Changes to a minibinder against RsfS

The target was the ribosomal silencing factor RsfS from Mycoplasmatota. Its site combined a face of beta strands with neighbouring loops and a helical patch rich in aromatic residues. Every structure and binding outcome here came from prediction, and none was measured.

Target sequence: MTERLNRVVETLNKLLLMDVRVFDFRGSSPFFDYQVIASGKSERQVHAAIDHLLQAFPKDEIRHIEGRDQSRWLLFDLGEIIVHVLHKDEREYYQFEKLFIGKEVVESNIKDI

Starting minibinder, 79 residues: PPSRRRPLLYVLKSYLAAVDPDEITEEDLERIIRIAREVLTEEEREELDRLVEENEGASPEEQLTVILAFIDRLYEESQ

This is the structural model for those sequences.
Amino acid sequence: MTERLNRVVETLNKLLLMDVRVFDFRGSSPFFDYQVIASGKSERQVHAAIDHLLQAFPKDEIRHIEGRDQSRWLLFDLGEIIVHVLHKDEREYYQFEKLFIGKEVVESNIKDI
Amino acid sequence: PPSRRRPLLYVLKSYLAAVDPDEITEEDLERIIRIAREVLTEEEREELDRLVEENEGASPEEQLTVILAFIDRLYEESQ
């Protein structure tokens, strides 16, 4: 697991986010290597992920951020890694990670907070 | 407040640009369409429905190309 991927997962674990999952697209995608998905049980927890990810990654390492002005779906694009932090209800509603079936590398069994 | 439209469109366009047309299933396409519709206006949903219908007989590669172009356009139009 790469240093930057480890740093993402460690940051999400420090936030005690639920159901952290990593999907490996290496060899399938020319645009990114991994997608990482985690859930927050509250909007406050999702929003807190913004500050923690900004502390973990210098601004010049961040390609794009979506969701800074709402607390239901944060998207953090680091180039080779795309990170999602969703409120649990949004994750359950959209279930977009089902498109990633067959790509899962590591299933994180972080207990609900 | 800004909608969840932009992160959803971003992930869909990223996935569509990366997916192997030979590996995508009809179920995957249906899921992409269902997910996209959740953040579209009524007019945009009608446009998507028309594109899907017009391309039902096309190759998976052509279907993905059309859907990706549609999603990318909507993302670029979002501020």

Initially, binder helix 1 crossed the target's strands around E66, W73, L75 and D77 and reached the loop bearing F31 and F32. Binder helix 2 lay against the target's helical patch, from Y93 to L99.

Design 1 combined S14I, A18G and R31D, which likely favored complex formation. In helix 1, isoleucine settled against target F32 and I82, which serine had only grazed, while glycine gave up alanine's packing with target S29 and F32. In helix 2, D31 made little contact but removed a positive charge beside target K98, although binder R34 now came near that lysine. Better hydrophobic contact and charge relief were both plausible, but no change was isolated. All three were carried forward.

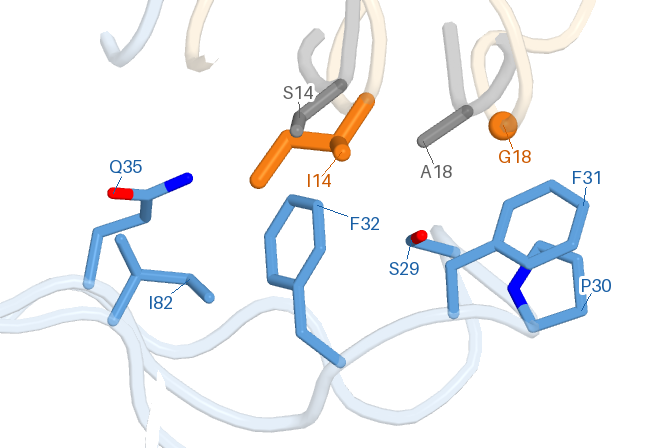
A18G and S14I near target S29, F31, F32 and I82, with old side chains gray, new ones orange and target residues blue. In every panel, a dashed line is a polar contact in that particular model; the description keeps to bonds found in a majority of the models.

With V11P, I14K and G18A in design 2, predicted binding went down sharply from the best design so far. The binder shifted, its residue 11 moved from target H84 to E66, W73 and L75, and binder R6 lost its salt bridge to target E66. The new lysine paired with target D77 and the alanine reached target F25, F32 and F100, evidently without compensating. Proline may have distorted helix 1, and lysine put a charge in a largely nonpolar spot.

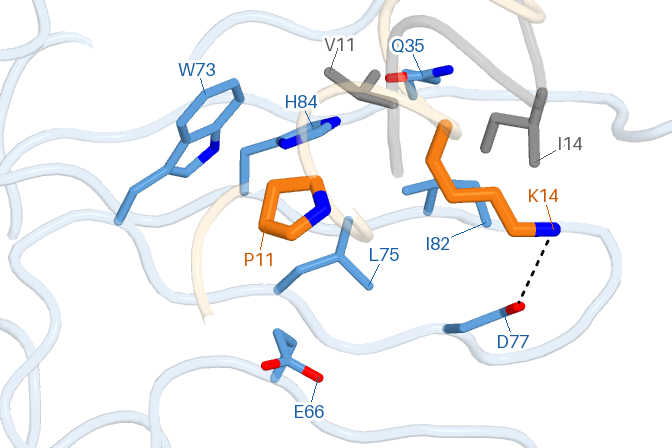
I14K and V11P with target Q35, E66, W73, D77 and H84.

Upon P2M, Y15H and D31E in design 3, the modelled complex formed far less readily. Binder Y15 had rested against target F25, L99 and F100 and hydrogen bonded to the L99 backbone, whereas histidine hardly reached this patch. That loss seemed the likeliest cause, since binder E31 gained contact with target K98 and L99, and position 2 made no lasting contact.

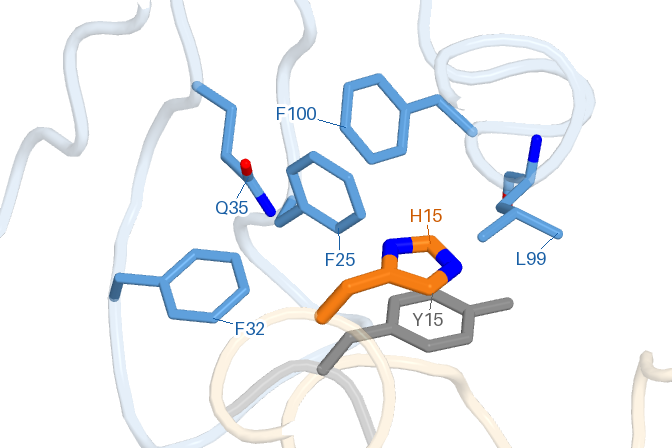
Y15H beside target F25, L99 and F100.

Design 4 carried Y15I alone, which likely disfavored complex formation strongly. Isoleucine still met target L99 and F100 but lost F25 and the backbone hydrogen bond, and binder L8 came away from target Y94. Hydrophobicity apparently could not replace tyrosine's reach and hydroxyl.

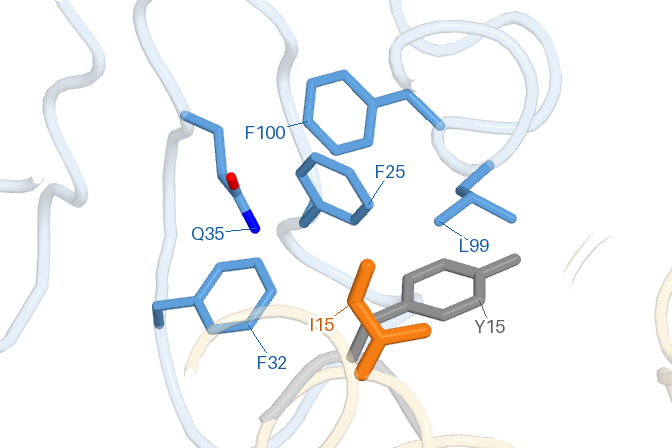
Y15I beside target F25, L99 and F100.

With P1I, S3N and G18T in design 5, computed binding went down. Binder residue 1 stayed free, N3 touched target Q70, and T18 pressed against target S29, F31 and F32. However, binder Y15 lost target F25 and binder A17 lost target F31, suggesting that a branched side chain at 18 displaced its neighbours.

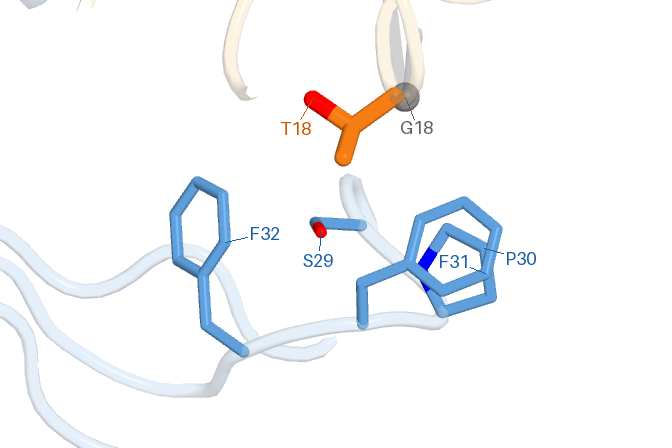
G18T at the target loop of S29, P30, F31 and F32.

Upon P1N, P2S and R5N in design 6, the complex was predicted to form far less readily, and the binder could not be placed reliably. None of the replaced residues had held a steady target contact, so the contacts did not explain the result.

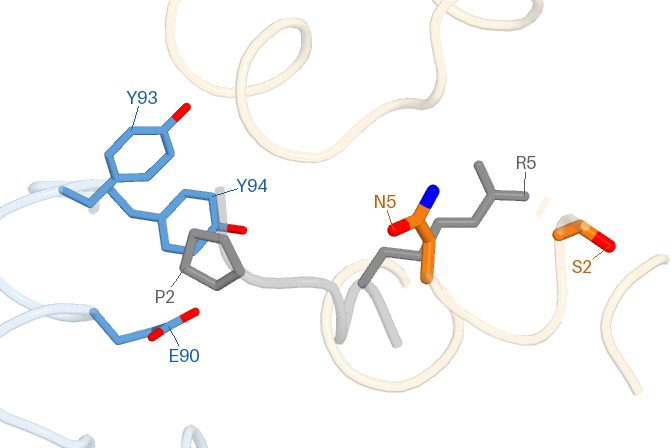
P2S and R5N, overlaid on the earlier design's pose, with target E90, Y93 and Y94.

Design 7 introduced E38K in helix 2, which likely favored complex formation. Both side chains lay against target Y93 and Y94, but lysine hydrogen bonded to the backbone of Y93. Its amine can donate to a carbonyl, as glutamate's carboxylate cannot, which may explain the gain even though binder I14 lost contact with target I82. This became the best design so far.

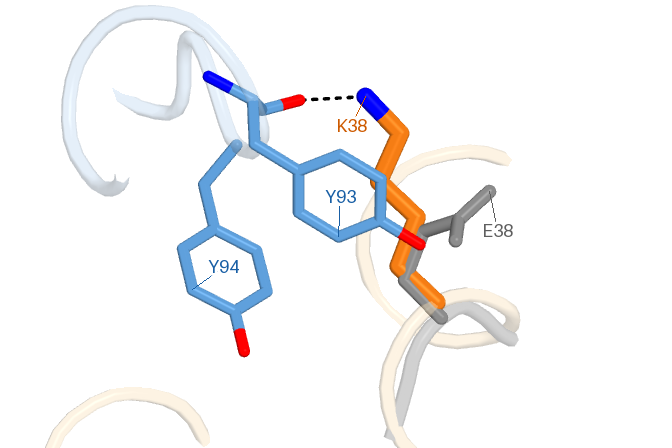
E38K against target Y93 and Y94.

With P1V in design 8, predicted binding stayed about the same. The binder's terminal proline had only brushed target Y94, and valine made no lasting contact, so little was at stake. The change was not kept.

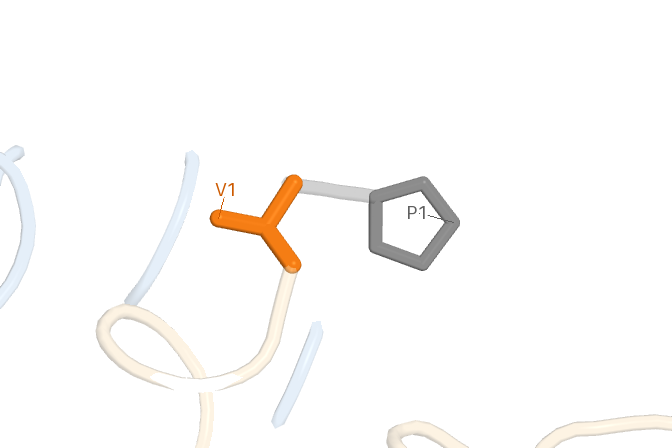
P1V, with the old binder overlaid on the new pose and no target residue near enough to draw.

Upon R6Q, Y10F and A17V in design 9, the modelled complex formed much less readily. Glutamine gave up the salt bridge to target E66. Phenylalanine stayed against target H64 and L75 but lacked the hydroxyl that had bonded to target D77, while valine kept alanine's contact with target F31. Either lost polar link between helix 1 and the acidic strand residues could have mattered.

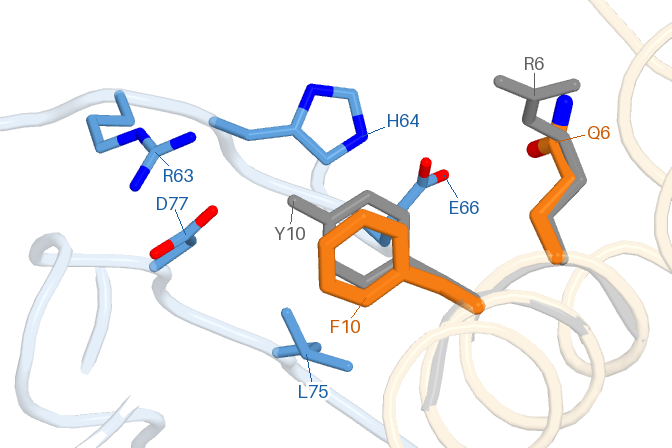
Y10F and R6Q with target H64, E66, L75 and D77.

Design 10 carried only Y10S, which likely disfavored complex formation by a wide margin. Tyrosine had spanned target H64, E66, L75 and D77, whereas serine scarcely reached E66 and L75 and made no bond to D77. Binder P7 also lost target L75. A hydroxyl seemed of little use without the ring to position it and cover the strands.

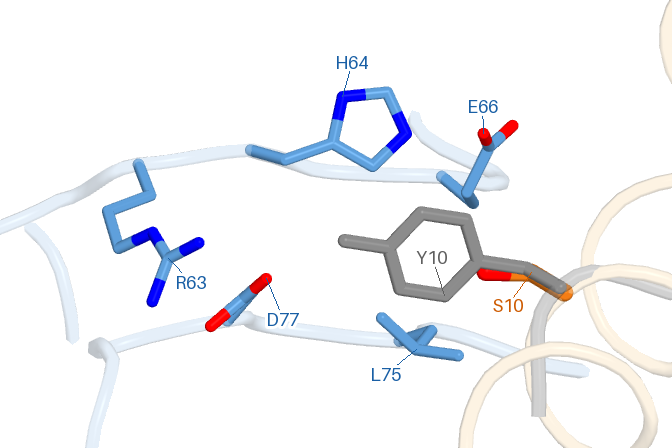
Y10S with target H64, E66, L75 and D77.

With V11P, Y15S and D31L in design 11, expected binding fell steeply. Residue 11 left target H84 and F96 for E66, W73 and L75 as the binder shifted and lost its R6 salt bridge. Serine touched target F96 in place of tyrosine's partners, and leucine met target K98 and L99. Both the proline and the missing tyrosine were plausible causes.

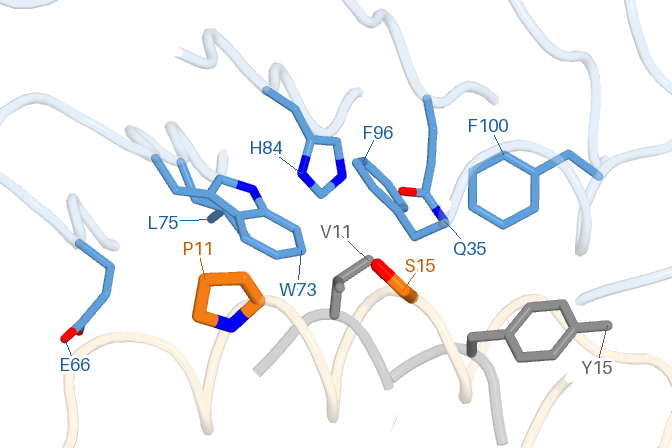
V11P and Y15S with target E66, W73, H84, F96 and F100.

Upon V11K alone in design 12, the predicted complex formed less readily. Lysine left valine's place by target H84 and F96, lay along E66, W73 and L75, and hydrogen bonded to target S71 and the W73 backbone. The binder again shifted and lost its R6 salt bridge. A compact, nonpolar side chain on an undistorted helix seemed to hold the pose better.

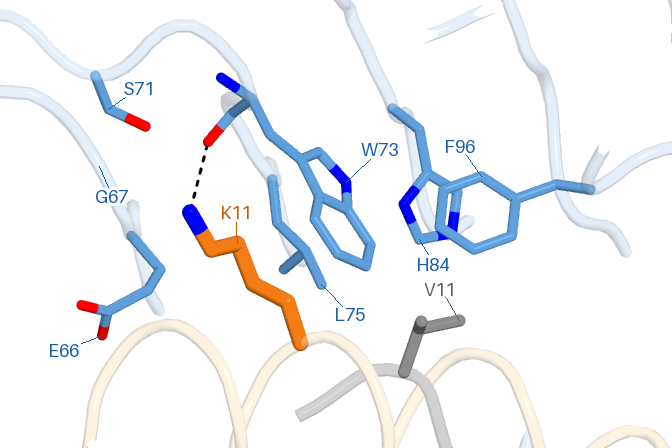
V11K with target E66, S71, W73, L75, H84 and F96.

Design 13 combined D28L, I35V and V39M in helix 2, which likely favored complex formation. Leucine just reached target L99, where aspartate had made no steady contact. Valine kept target F96 and L99, and methionine kept target Y94. Elsewhere, binder E23 gained a salt bridge to target K103. That bridge or a better nonpolar fit may have helped, but the contributions could not be separated. This became the best design so far.

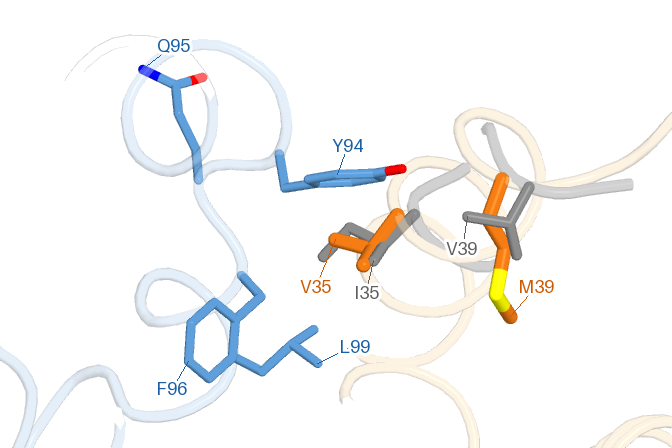
I35V and V39M against target Y94, F96 and L99.

With G18L in design 14, computed binding went down. Leucine leaned on target F31 and F32, in a loop that glycine had only skimmed, and binder A17 lost F31. As with threonine, bulk here appeared to cost a neighbour its contact.

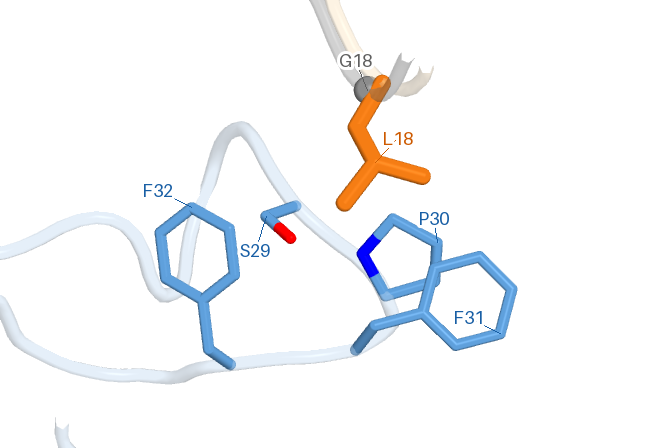
G18L at target S29, P30, F31 and F32.

Upon L8Q, A17L and K38S in design 15, the modelled complex formed far less readily. Glutamine stayed against target W73 and Y94 and added a hydrogen bond to Y94, but placed a polar amide among aromatic rings. Binder L17 kept target F31, while S38 kept target Y94 and lost the bonds to Y93. The binder's R6 salt bridge also disappeared, leaving several possible causes.

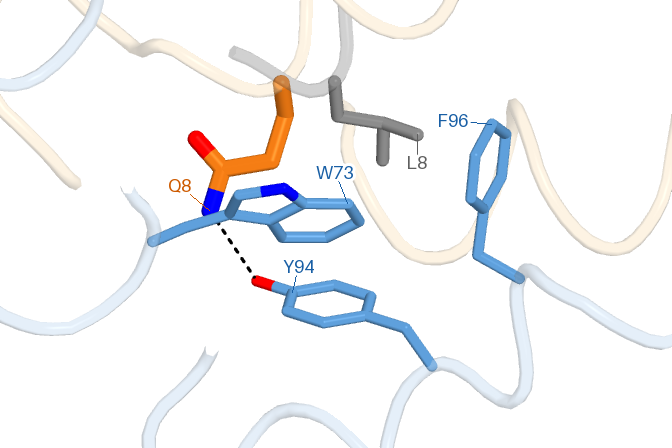
L8Q with target W73, Y94 and F96.

Design 16 combined L12A, I14L and A17N in helix 1, which likely disfavored complex formation greatly. Alanine lost a marginal contact with target L99, leucine traded target I82 for F31 while keeping F32, and asparagine set a polar group against F31. Binder Y15 also stopped packing against target L99. Together these may have loosened the hydrophobic fit.

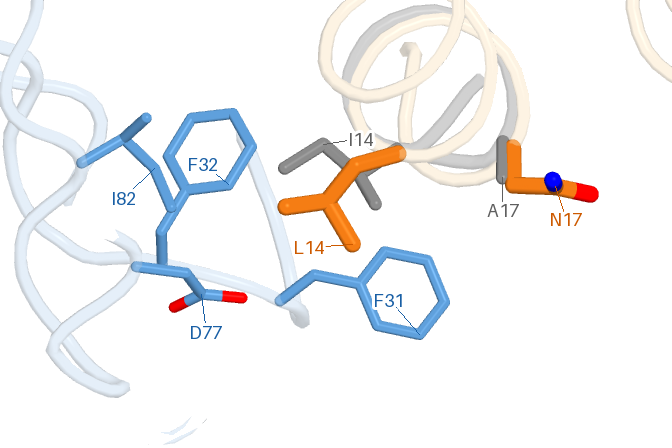
I14L and A17N with target F31, F32 and I82.

With Y15V, M39I and E42P in design 17, predicted binding dropped sharply. Valine touched target F32 and F100 but lost F25, L99 and the backbone hydrogen bond. Binder I39 kept target Y94, while the backbone of binder K38 lost its bond to target Y93. Position 42 made no steady contact, though proline could have altered helix 3. The result matched the other Y15 replacements without isolating this one.

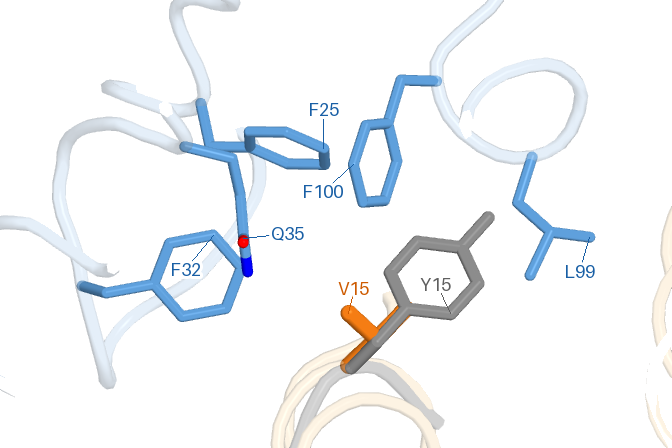
Y15V with target F25, F32, L99 and F100.

Design 13 was the best overall and was predicted to bind far better than the start, with a confidently modelled interface. It carried S14I, A18G, D28L, R31D, I35V, E38K and V39M.

Final sequence: PPSRRRPLLYVLKIYLAGVDPDEITEELLEDIIRVARKMLTEEEREELDRLVEENEGASPEEQLTVILAFIDRLYEESQ

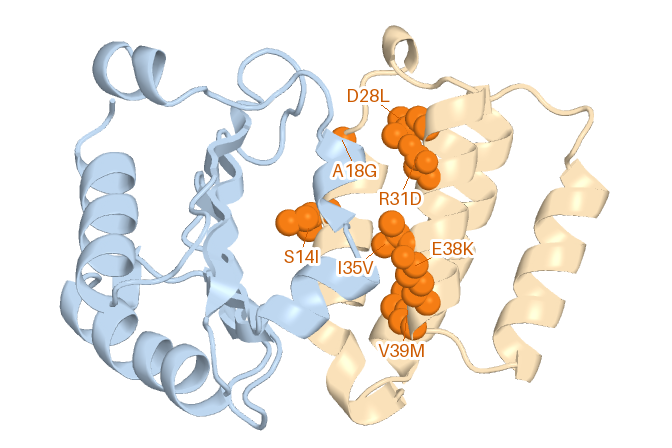
The final complex, with the target pale blue, the binder pale orange and side chains that differ from the start as orange spheres.

Against this target, the predictions favored two tyrosines on binder helix 1, each supplying a ring and a hydrogen bond: Y10 across the strands to target D77, and Y15 against target F25, L99 and F100. They also favored compact, nonpolar V11 by target H84 and F96, and glycine over bulkier residues at binder position 18. Combined changes gave less direct support to binder R6 pairing with target E66, L8 by target W73 and Y94, I14 by target F32 and I82, and A17 by target F31.

On binder helix 2, the predictions favored lysine at 38 to bond with the target Y93 backbone and, as a group, nonpolar residues at 28, 35 and 39 facing target Y94, F96 and L99. They disfavored replacing either helix 1 tyrosine, crowding position 18, or placing lysine or proline at 11, where new contacts came with a shifted pose and a lost salt bridge.